User: My target is a Flavobacteriales biotin carboxyl carrier protein, a subunit of acetyl-CoA carboxylase: MYQIKIQGKVYQIELDDEQSNVAKVNGKSATHDIKNLGNGMYSVIKENKSYTVQVLKSNYEDKAFDIKVNGAKYKVKAKDRHDIILKELGLSGASGTKTKDLKAPMPGKVLELKAGLGDKIKENEPLIILEAMKMENILKASADGIIDAIEVKIGDSVEKNEVLIRFK

My starting minibinder is: MKLTEDQKRILRLLRRISRLIKRRRKRKSSLIMKIKVRFEEPFVNKLERLVRANKIKDKKKAKKLLKYLEDFEKELEDAENASSPNNP

In silico complex, binder last:
């Protein structure tokens, strides 16, 4: 079950995993036919009326979407049972901030990599040594995290704000 | 920082749930199932971050979360078994 908010109005939606053409909207069954037209576009037929739906933006972490239906734009916000349990535990406003990517603070050359893919790292742990302005610059973790990707190797020249390490 | 036994259990559950979700993501599925999977990964990742930041240290909250995650894992396992090639 999902709670869907559109333009200040709230709808309760139940979906069938196996019958994508059936939904309950506020407890009332509705049938529809959805065809994927590609490029984020869908054709929906409901009660003999045709709707062209275009997904303009998707944010699955926040469950927020911008859609266009027959030319009209709507902002859609969803909540599910997972959001409800977080609220019940007092965690709905708690930090879910993902650890920021490590970016080069200035142009330079990578001298050393002090961590590897998948490593669990702590705040202030040294990760990369960069040569810039004839000096060694030690780039440290800004927070605890787990390394998802290392975008550079020893000897690489990097530009200011170039992503060096991504975190999970 | 020293994790409690409940926090360690939560992390082990989240790891198992993450593997189930990743397997589900790889399967051929309806549009609705694909959207459901896309909602589940951020939830699991957020909980892991909160546990590691020591935001779930209350024993009642941790046990409520454990029960919820155990039920969620069971649902994912049941759904995976129902979609098996040997299960028509």
């Amino acid at each position: 079950m999902y709670q869907i908010k559109i333009q200040g109005k709230v709808y309760q939606i139940e979906l069938d995993d196996e019958q994508s053409n059936v939904a309950k909207v506020n407890g009332k069954s509705a049938t529809h036919d959805i065809k994927n037209l590609g490029n984020g576009m869908y054709s929906v037929i409901k009660e003999n009326k045709s709707y062209t739906v275009q997904v303009l933006k998707s944010n699955y972490e926040d469950k927020a979407f911008d859609i266009k239906v027959n030319g009209a734009k709507y902002k859609v916000k969803a909540k599910d049972r997972h959001d409800i349990i977080l609220k019940e535990l007092g965690l709905s406003g708690a930090s879910g901030t993902k650890t920021k990517d490590l970016k080069a603070p200035m142009p330079g050359k990578v001298l050393e990599l002090k961590a590897g893919l998948g490593d669990k790292i702590k705040e202030n742990e040294p990760l990369i040594i960069l040569e810039a302005m004839k000096m060694e610059n030690i780039l440290k973790a800004s927070a605890d995290g787990i390394i998802d990707a290392i975008e550079v190797k020893i000897g690489d020249s990097v530009e200011k704000n170039e992503v060096l390490i991504r975190f999970k | 920082m020293k994790l409690t036994e409940d926090q360690k259990r939560i992390l082990r559950l989240l790891r198992r749930i993450s593997r189930l979700i990743k397997r589900r993501r790889k399967r051929k599925s309806s549009l609705i199932m694909k959207i459901k999977v896309r909602f589940e990964e951020p939830f699991v990742n957020k909980l892991e971050r909160l546990v590691r930041a020591n935001k779930i240290k209350d024993k009642k909250k941790a046990k409520k979360l454990l029960k919820y995650l155990e039920d969620f894992e069971k649902e994912l396992e049941d759904a995976e078994n129902a979609s098996s090639p040997n299960n028509p």

Where does it sit?

Reply: Its second and third helices meet a target patch around Tyr2, Tyr60 and Phe65, a loop around Asp17, and the helix running through Arg81 to Leu89. All structures and outcomes here are computed predictions about the interface, not measurements.

User: What does K36R/F39E/F43L do? Binder Lys36 pairs with target Asp17, Phe39 lies against target Tyr2, Tyr60, Lys63 and Phe65, and Phe43 against target His82, Ile85 and Leu86.

Reply: The model finds this variant far less likely to bind and cannot place it reliably. A carboxylate probably suits the aromatic patch poorly, though all three mutations may contribute.

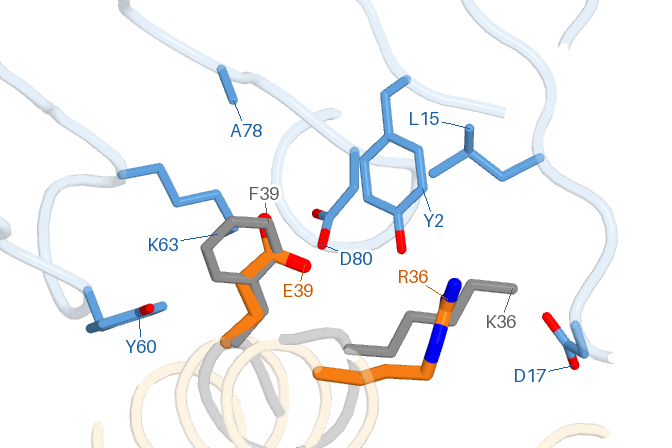
F39E and K36R laid onto the earlier pose near target Tyr2, Asp17 and Tyr60, with old side chains gray, new ones orange and target residues blue. Throughout, dashed lines are the polar contacts of just the one model drawn; the discussion ignores those that don't recur across predictions.

User: And I32M/L47I/K61R? Binder Ile32 touches target Leu15 and Ser20, Leu47 grazes target Leu86, and Lys61 hydrogen-bonds to target Leu89's backbone.

Reply: Predicted binding is about as likely as before, so the start stays. These conservative replacements keep the same partners.

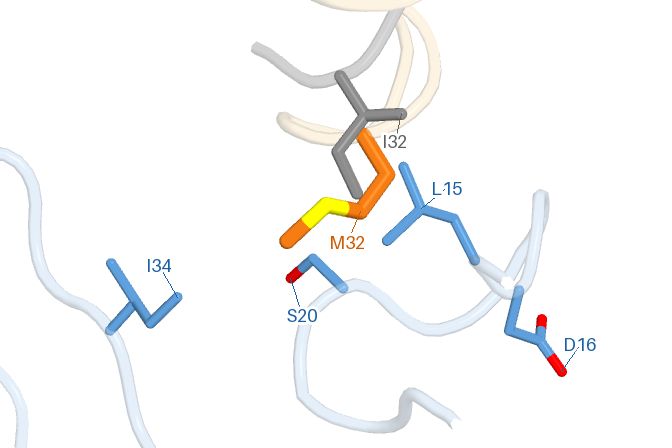
I32M beside target Leu15 and Ser20.

User: What about L31I/E40H/P42G, in the second helix? The old residues respectively touch target Tyr42, graze His82 and touch Glu61.

Reply: This is more likely to bind, by the model, and becomes the running best. Binder Ile31 adds target Ile34, Lys35 and Asn36, His40 hydrogen-bonds to target His82, and Gly42 only brushes target Glu61. Broader packing, the new bond or removing a helix-straining proline could each help.

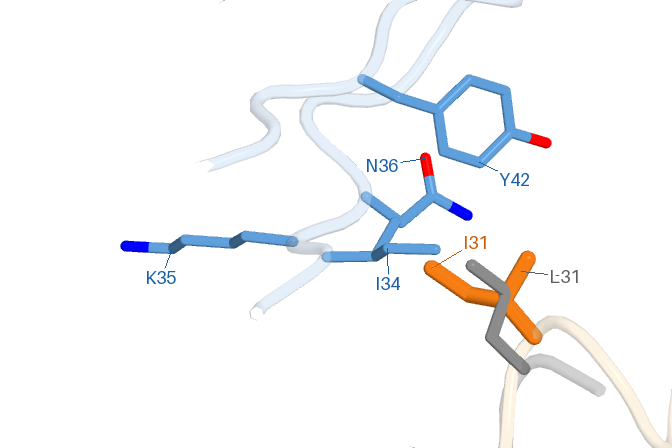
L31I among target Ile34, Lys35, Asn36 and Tyr42.

User: From there, R24A/I31L/R38K? Binder Arg24 has no lasting contact, Ile31 has that broader packing, and Arg38 touches target Tyr60.

Reply: The modelled chance of binding hardly moves. Binder Lys38 keeps target Tyr60, while Leu31 keeps only target Tyr42, suggesting that isoleucine alone does not explain the previous gain.

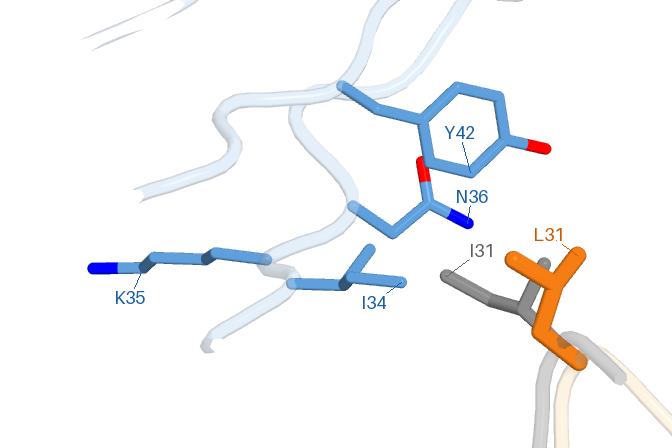
I31L near target Ile34 and Tyr42.

User: How does S30V/F39Q/R52Q fare? Binder Ser30 grazes target Ser20, Phe39 fills the aromatic patch, and Arg52 touches target Ile146.

Reply: Binding becomes far less likely in the model. Binder Val30 has no stable partner, Gln52 gains a hydrogen bond to target Lys120, and Gln39 merely skims the patch. Lost ring packing is a plausible cause.

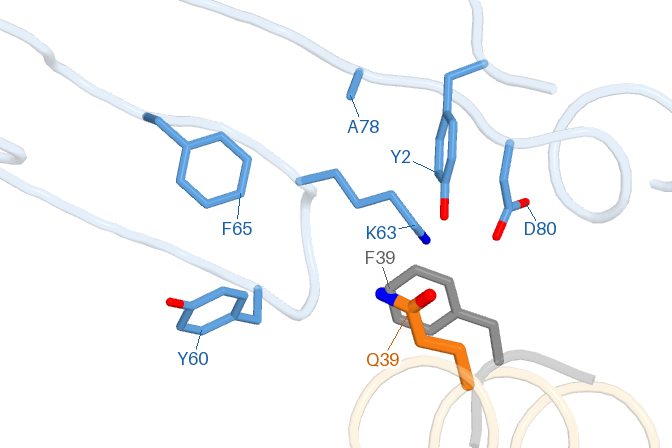
F39Q by target Tyr2, Tyr60 and Phe65.

User: And R38M/F39K/K46R? Binder Arg38 touches target Tyr60, Phe39 the patch, and Lys46 target Glu61 and Leu86.

Reply: By the model, it is far less likely to bind. Binder Met38 loses its contact, Arg46 keeps only target Leu86, and Lys39 just brushes target Asp80. A flexible, charged chain probably cannot replace a flat hydrophobic ring.

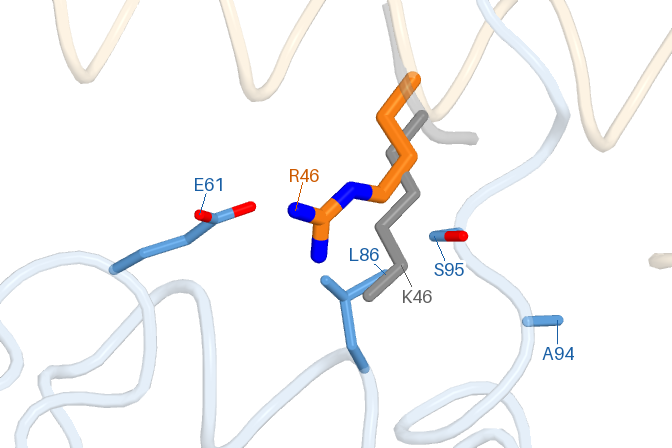
K46R near target Glu61 and Leu86.

User: What of F39K/R49S/R52M? Besides Phe39 on the patch, binder Arg49 forms a salt bridge with target Glu61, and Arg52 touches target Ile146.

Reply: The predicted likelihood of binding drops sharply. The binder shifts, the bridge disappears, Met52 loses contact and Lys39 hardly reaches the target. F39K is the shared suspect, though it is not isolated.

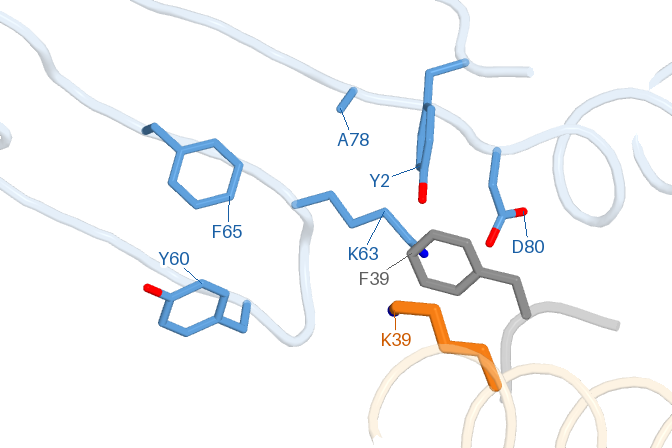
F39K by target Tyr60, Lys63 and Asp80.

User: And H40R/F43Q/L50F? Binder His40 bonds to target His82, Phe43 rests on the target helix, and Leu50 touches target Leu91 and Ala94.

Reply: The model makes binding far less likely, with a shifted pose. Binder Arg40 loses target His82, Gln43 loses target Ile85, and Phe50 keeps only target Leu91. A looser fit along the target helix may be responsible.

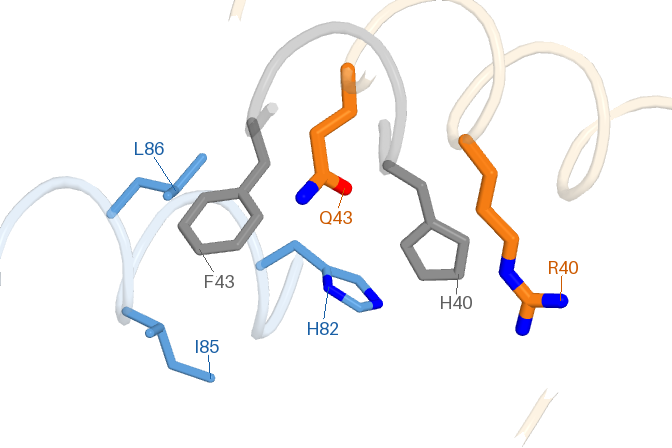
F43Q and H40R near target His82, Ile85 and Leu86.

User: What about R49E/K64R/F72Y? Binder Arg49 and Lys64 pair with target Glu61 and Glu88 respectively, and binder Phe72 touches target His82.

Reply: This variant is predicted to be far less likely to bind. Binder Arg64 and Tyr72 keep those partners, but Glu49 puts a negative charge beside target Glu61, probably turning attraction into repulsion.

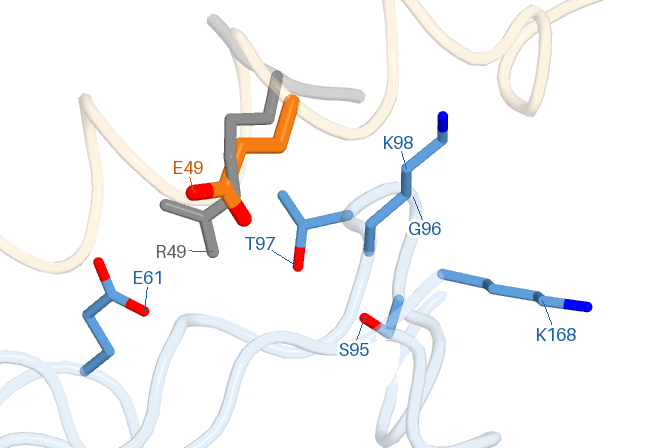
R49E near target Glu61 and Lys98.

User: And I31V/E48D/R52N? Binder Ile31 packs around target Ile34 and Tyr42, Glu48 pairs with target Lys168, and both Glu48 and Arg52 touch target Ile146.

Reply: The computed prospect of binding is essentially unchanged. Binder Val31 retains target Ile34 and Tyr42, while Asp48 and Asn52 lose their contacts, which therefore seem dispensable.

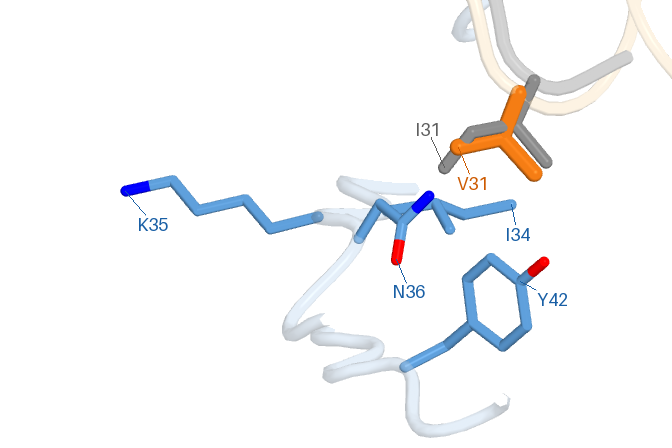
I31V beside target Ile34 and Tyr42.

User: How about R38Q/K61M/Y68D? Binder Arg38 touches target Tyr60, and Lys61 bonds to target Leu89. Binder Tyr68 lies against target Arg81, His82 and Ile85, hydrogen-bonding to that histidine's side chain and backbone.

Reply: Binding is far less likely, by the model. Binder Gln38 and Met61 still touch their partners, though Met61 loses the bond. Binder Asp68 keeps only target Ile85 and sits near target Glu88, so lost ring contacts and charge repulsion are likely causes.

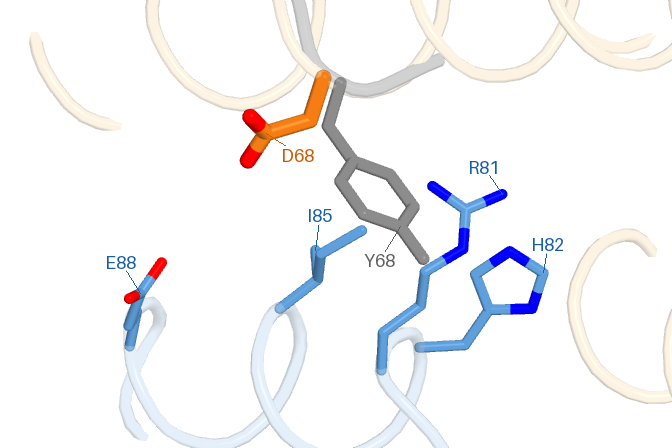
Y68D among target Arg81, His82, Ile85 and Glu88.

User: And K46R/K55R/K61S? Binder Lys46 touches target Glu61 and Leu86, Lys55 grazes target Leu91, and Lys61 bonds to target Leu89.

Reply: The model rates it about equally likely to bind. Binder Arg46 forms salt bridges with target Glu61 and Asp62, and Arg55 meets target Leu91, but Ser61 loses the bond. Gains and losses may cancel.

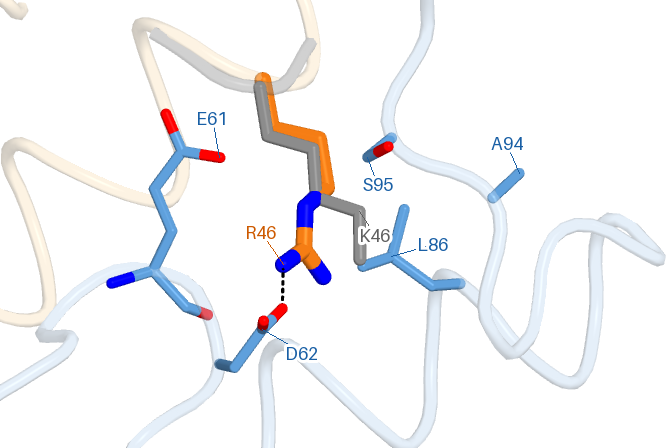
K46R beside target Glu61, Asp62 and Ser95.

User: What does H40F/N45D/K64R do? Binder His40 bonds to target His82, Asn45 touches target Lys168, and Lys64 pairs with target Glu88.

Reply: It leaves binding far less likely in the prediction. Binder Arg64 keeps its bridge, Asp45 loses contact, and Phe40 touches target His82 without a hydrogen bond. A ring alone may be insufficient there, although the other mutations could matter.

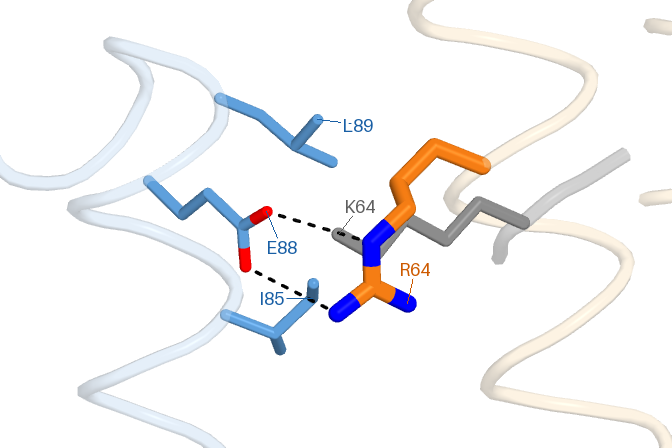
K64R near target Ile85, Glu88 and Leu89.

User: And F39Y/F43M/E75Y? Binder Phe39 occupies the patch, Phe43 rests on the target helix, and Glu75 pairs with target Arg81.

Reply: The modelled chance of binding falls steeply. Binder Tyr39 keeps the patch contacts, but Met43 loses target Ile85 and Tyr75 loses the salt bridge. Either loss, or the added hydroxyl in the patch, could be costly.

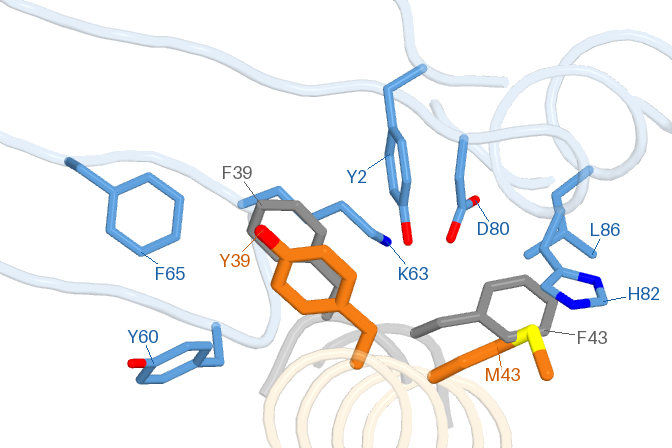
F39Y and F43M near target Tyr2, Tyr60, His82 and Leu86.

User: What about F39V/F43Y/K55R? The same phenylalanines cover the patch and target helix, while binder Lys55 grazes target Leu91.

Reply: This one is less likely to bind, by the model. Binder Arg55 meets target Leu91, but Val39 reaches only target Lys63 and Tyr43 loses target Ile85. Valine seems too small to span the patch.

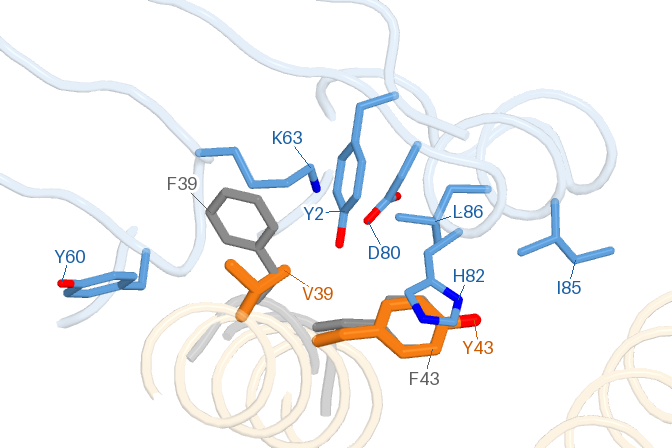
F39V and F43Y near target Lys63, His82 and Ile85.

User: And R24I/I32V/I35L? Binder Arg24 has no lasting contact, Ile32 touches target Leu15, and Ile35 grazes target Tyr60.

Reply: The model finds it more likely to bind, making it the running best. Binder Leu35 settles against target Tyr60, while Ile24 still has no partner. The backbones of binder Ile31 and Val32 hydrogen-bond to target Ser20, and binder Ser30 bonds to target Asp17's backbone. The smaller valine may let this loop approach, though no mutation can be credited alone.

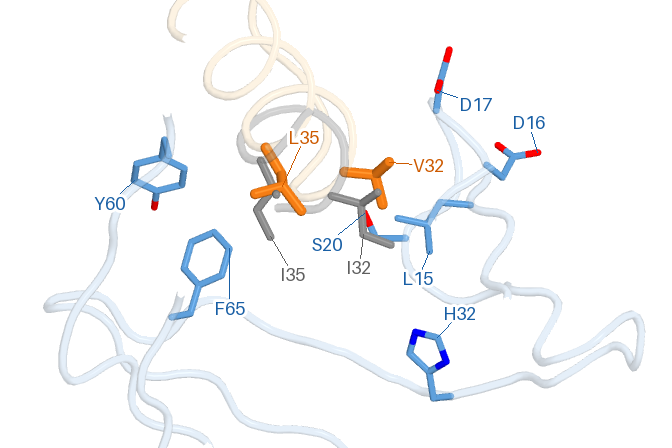
I32V and I35L near target Leu15, Asp16, Ser20 and Tyr60.

User: From there, S30E/F39Y/K55Y? Binder Ser30 bonds to target Asp17, Phe39 fills the patch, and Lys55 grazes target Leu91.

Reply: Predicted binding becomes far less likely. Binder Tyr39 keeps the patch and Tyr55 meets target Leu91 and Ala94, but the hydrogen bonds to target Asp17 and Ser20 vanish. The acidic loop may repel binder Glu30, and Tyr39's hydroxyl remains a suspect.

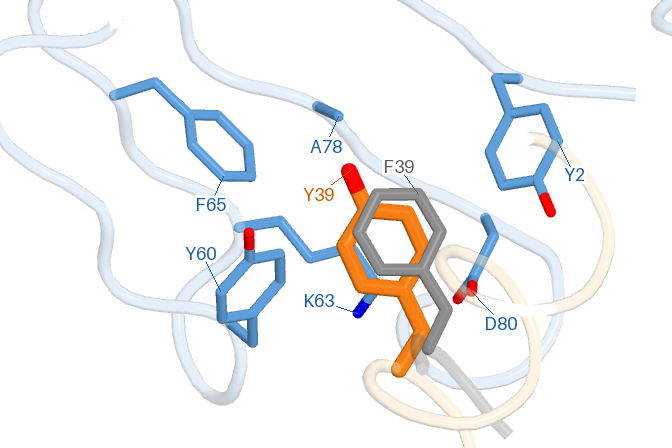
F39Y among target Tyr2, Tyr60, Lys63 and Phe65.

User: And I31N/L35G/H40N? Binder Ile31 touches target Ile34 and Tyr42, Leu35 touches target Tyr60, and His40 bonds to target His82.

Reply: By the model, binding is less likely. Binder Asn40 keeps the hydrogen bond, but Asn31 and Gly35 lose their packing, and the bonds to target Ser20 go too. Hydrophobic bulk probably helps seat this end of the helix.

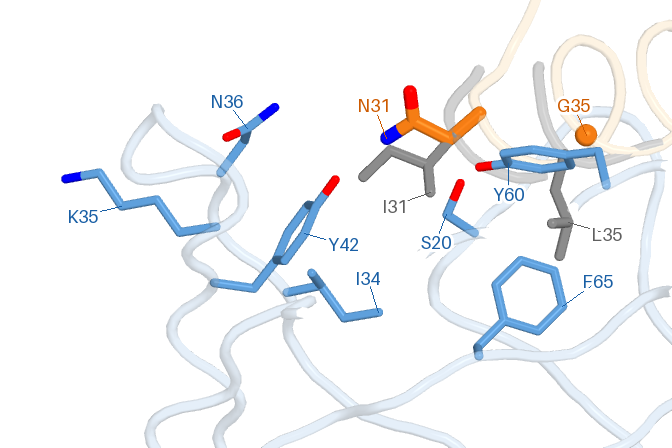
I31N and L35G near target Ser20, Ile34, Tyr42 and Tyr60.

User: Which design is best overall?

Reply: The one carrying L31I/E40H/P42G and R24I/I32V/I35L. The model is confident in its interface and finds it far more likely to bind than the start.

Its sequence is: MKLTEDQKRILRLLRRISRLIKRIRKRKSSIVMKLKVRFHEGFVNKLERLVRANKIKDKKKAKKLLKYLEDFEKELEDAENASSPNNP

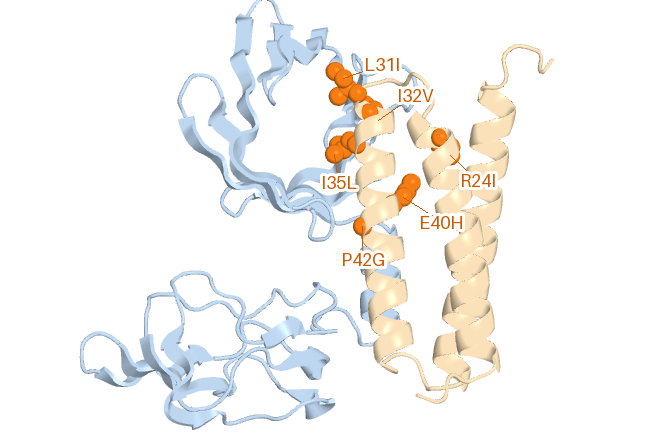
The final complex, with the target pale blue, the binder pale orange and side chains that differ from the start as orange spheres.

User: What does this target want from a binder?

Reply: The mutations come in groups, so individual preferences are inferences. The predictions favor binder Phe39 on the aromatic patch, with Leu35 alongside, and binder Phe43 and Tyr68 along the target helix. Binder His40 and Tyr68 offer target His82 both a ring and hydrogen bonding. Near the target's acidic loop, the predictions favor a small polar binder Ser30, followed by aliphatic side chains at 31 and 32. They also favor keeping binder Arg49, Lys64 and Glu75 opposite target Glu61, Glu88 and Arg81.

They disfavor acidic residues at binder positions 30, 49 and 68, stripping hydrophobic bulk from 31 and 35, and replacing Phe39 or Phe43, even with tyrosine.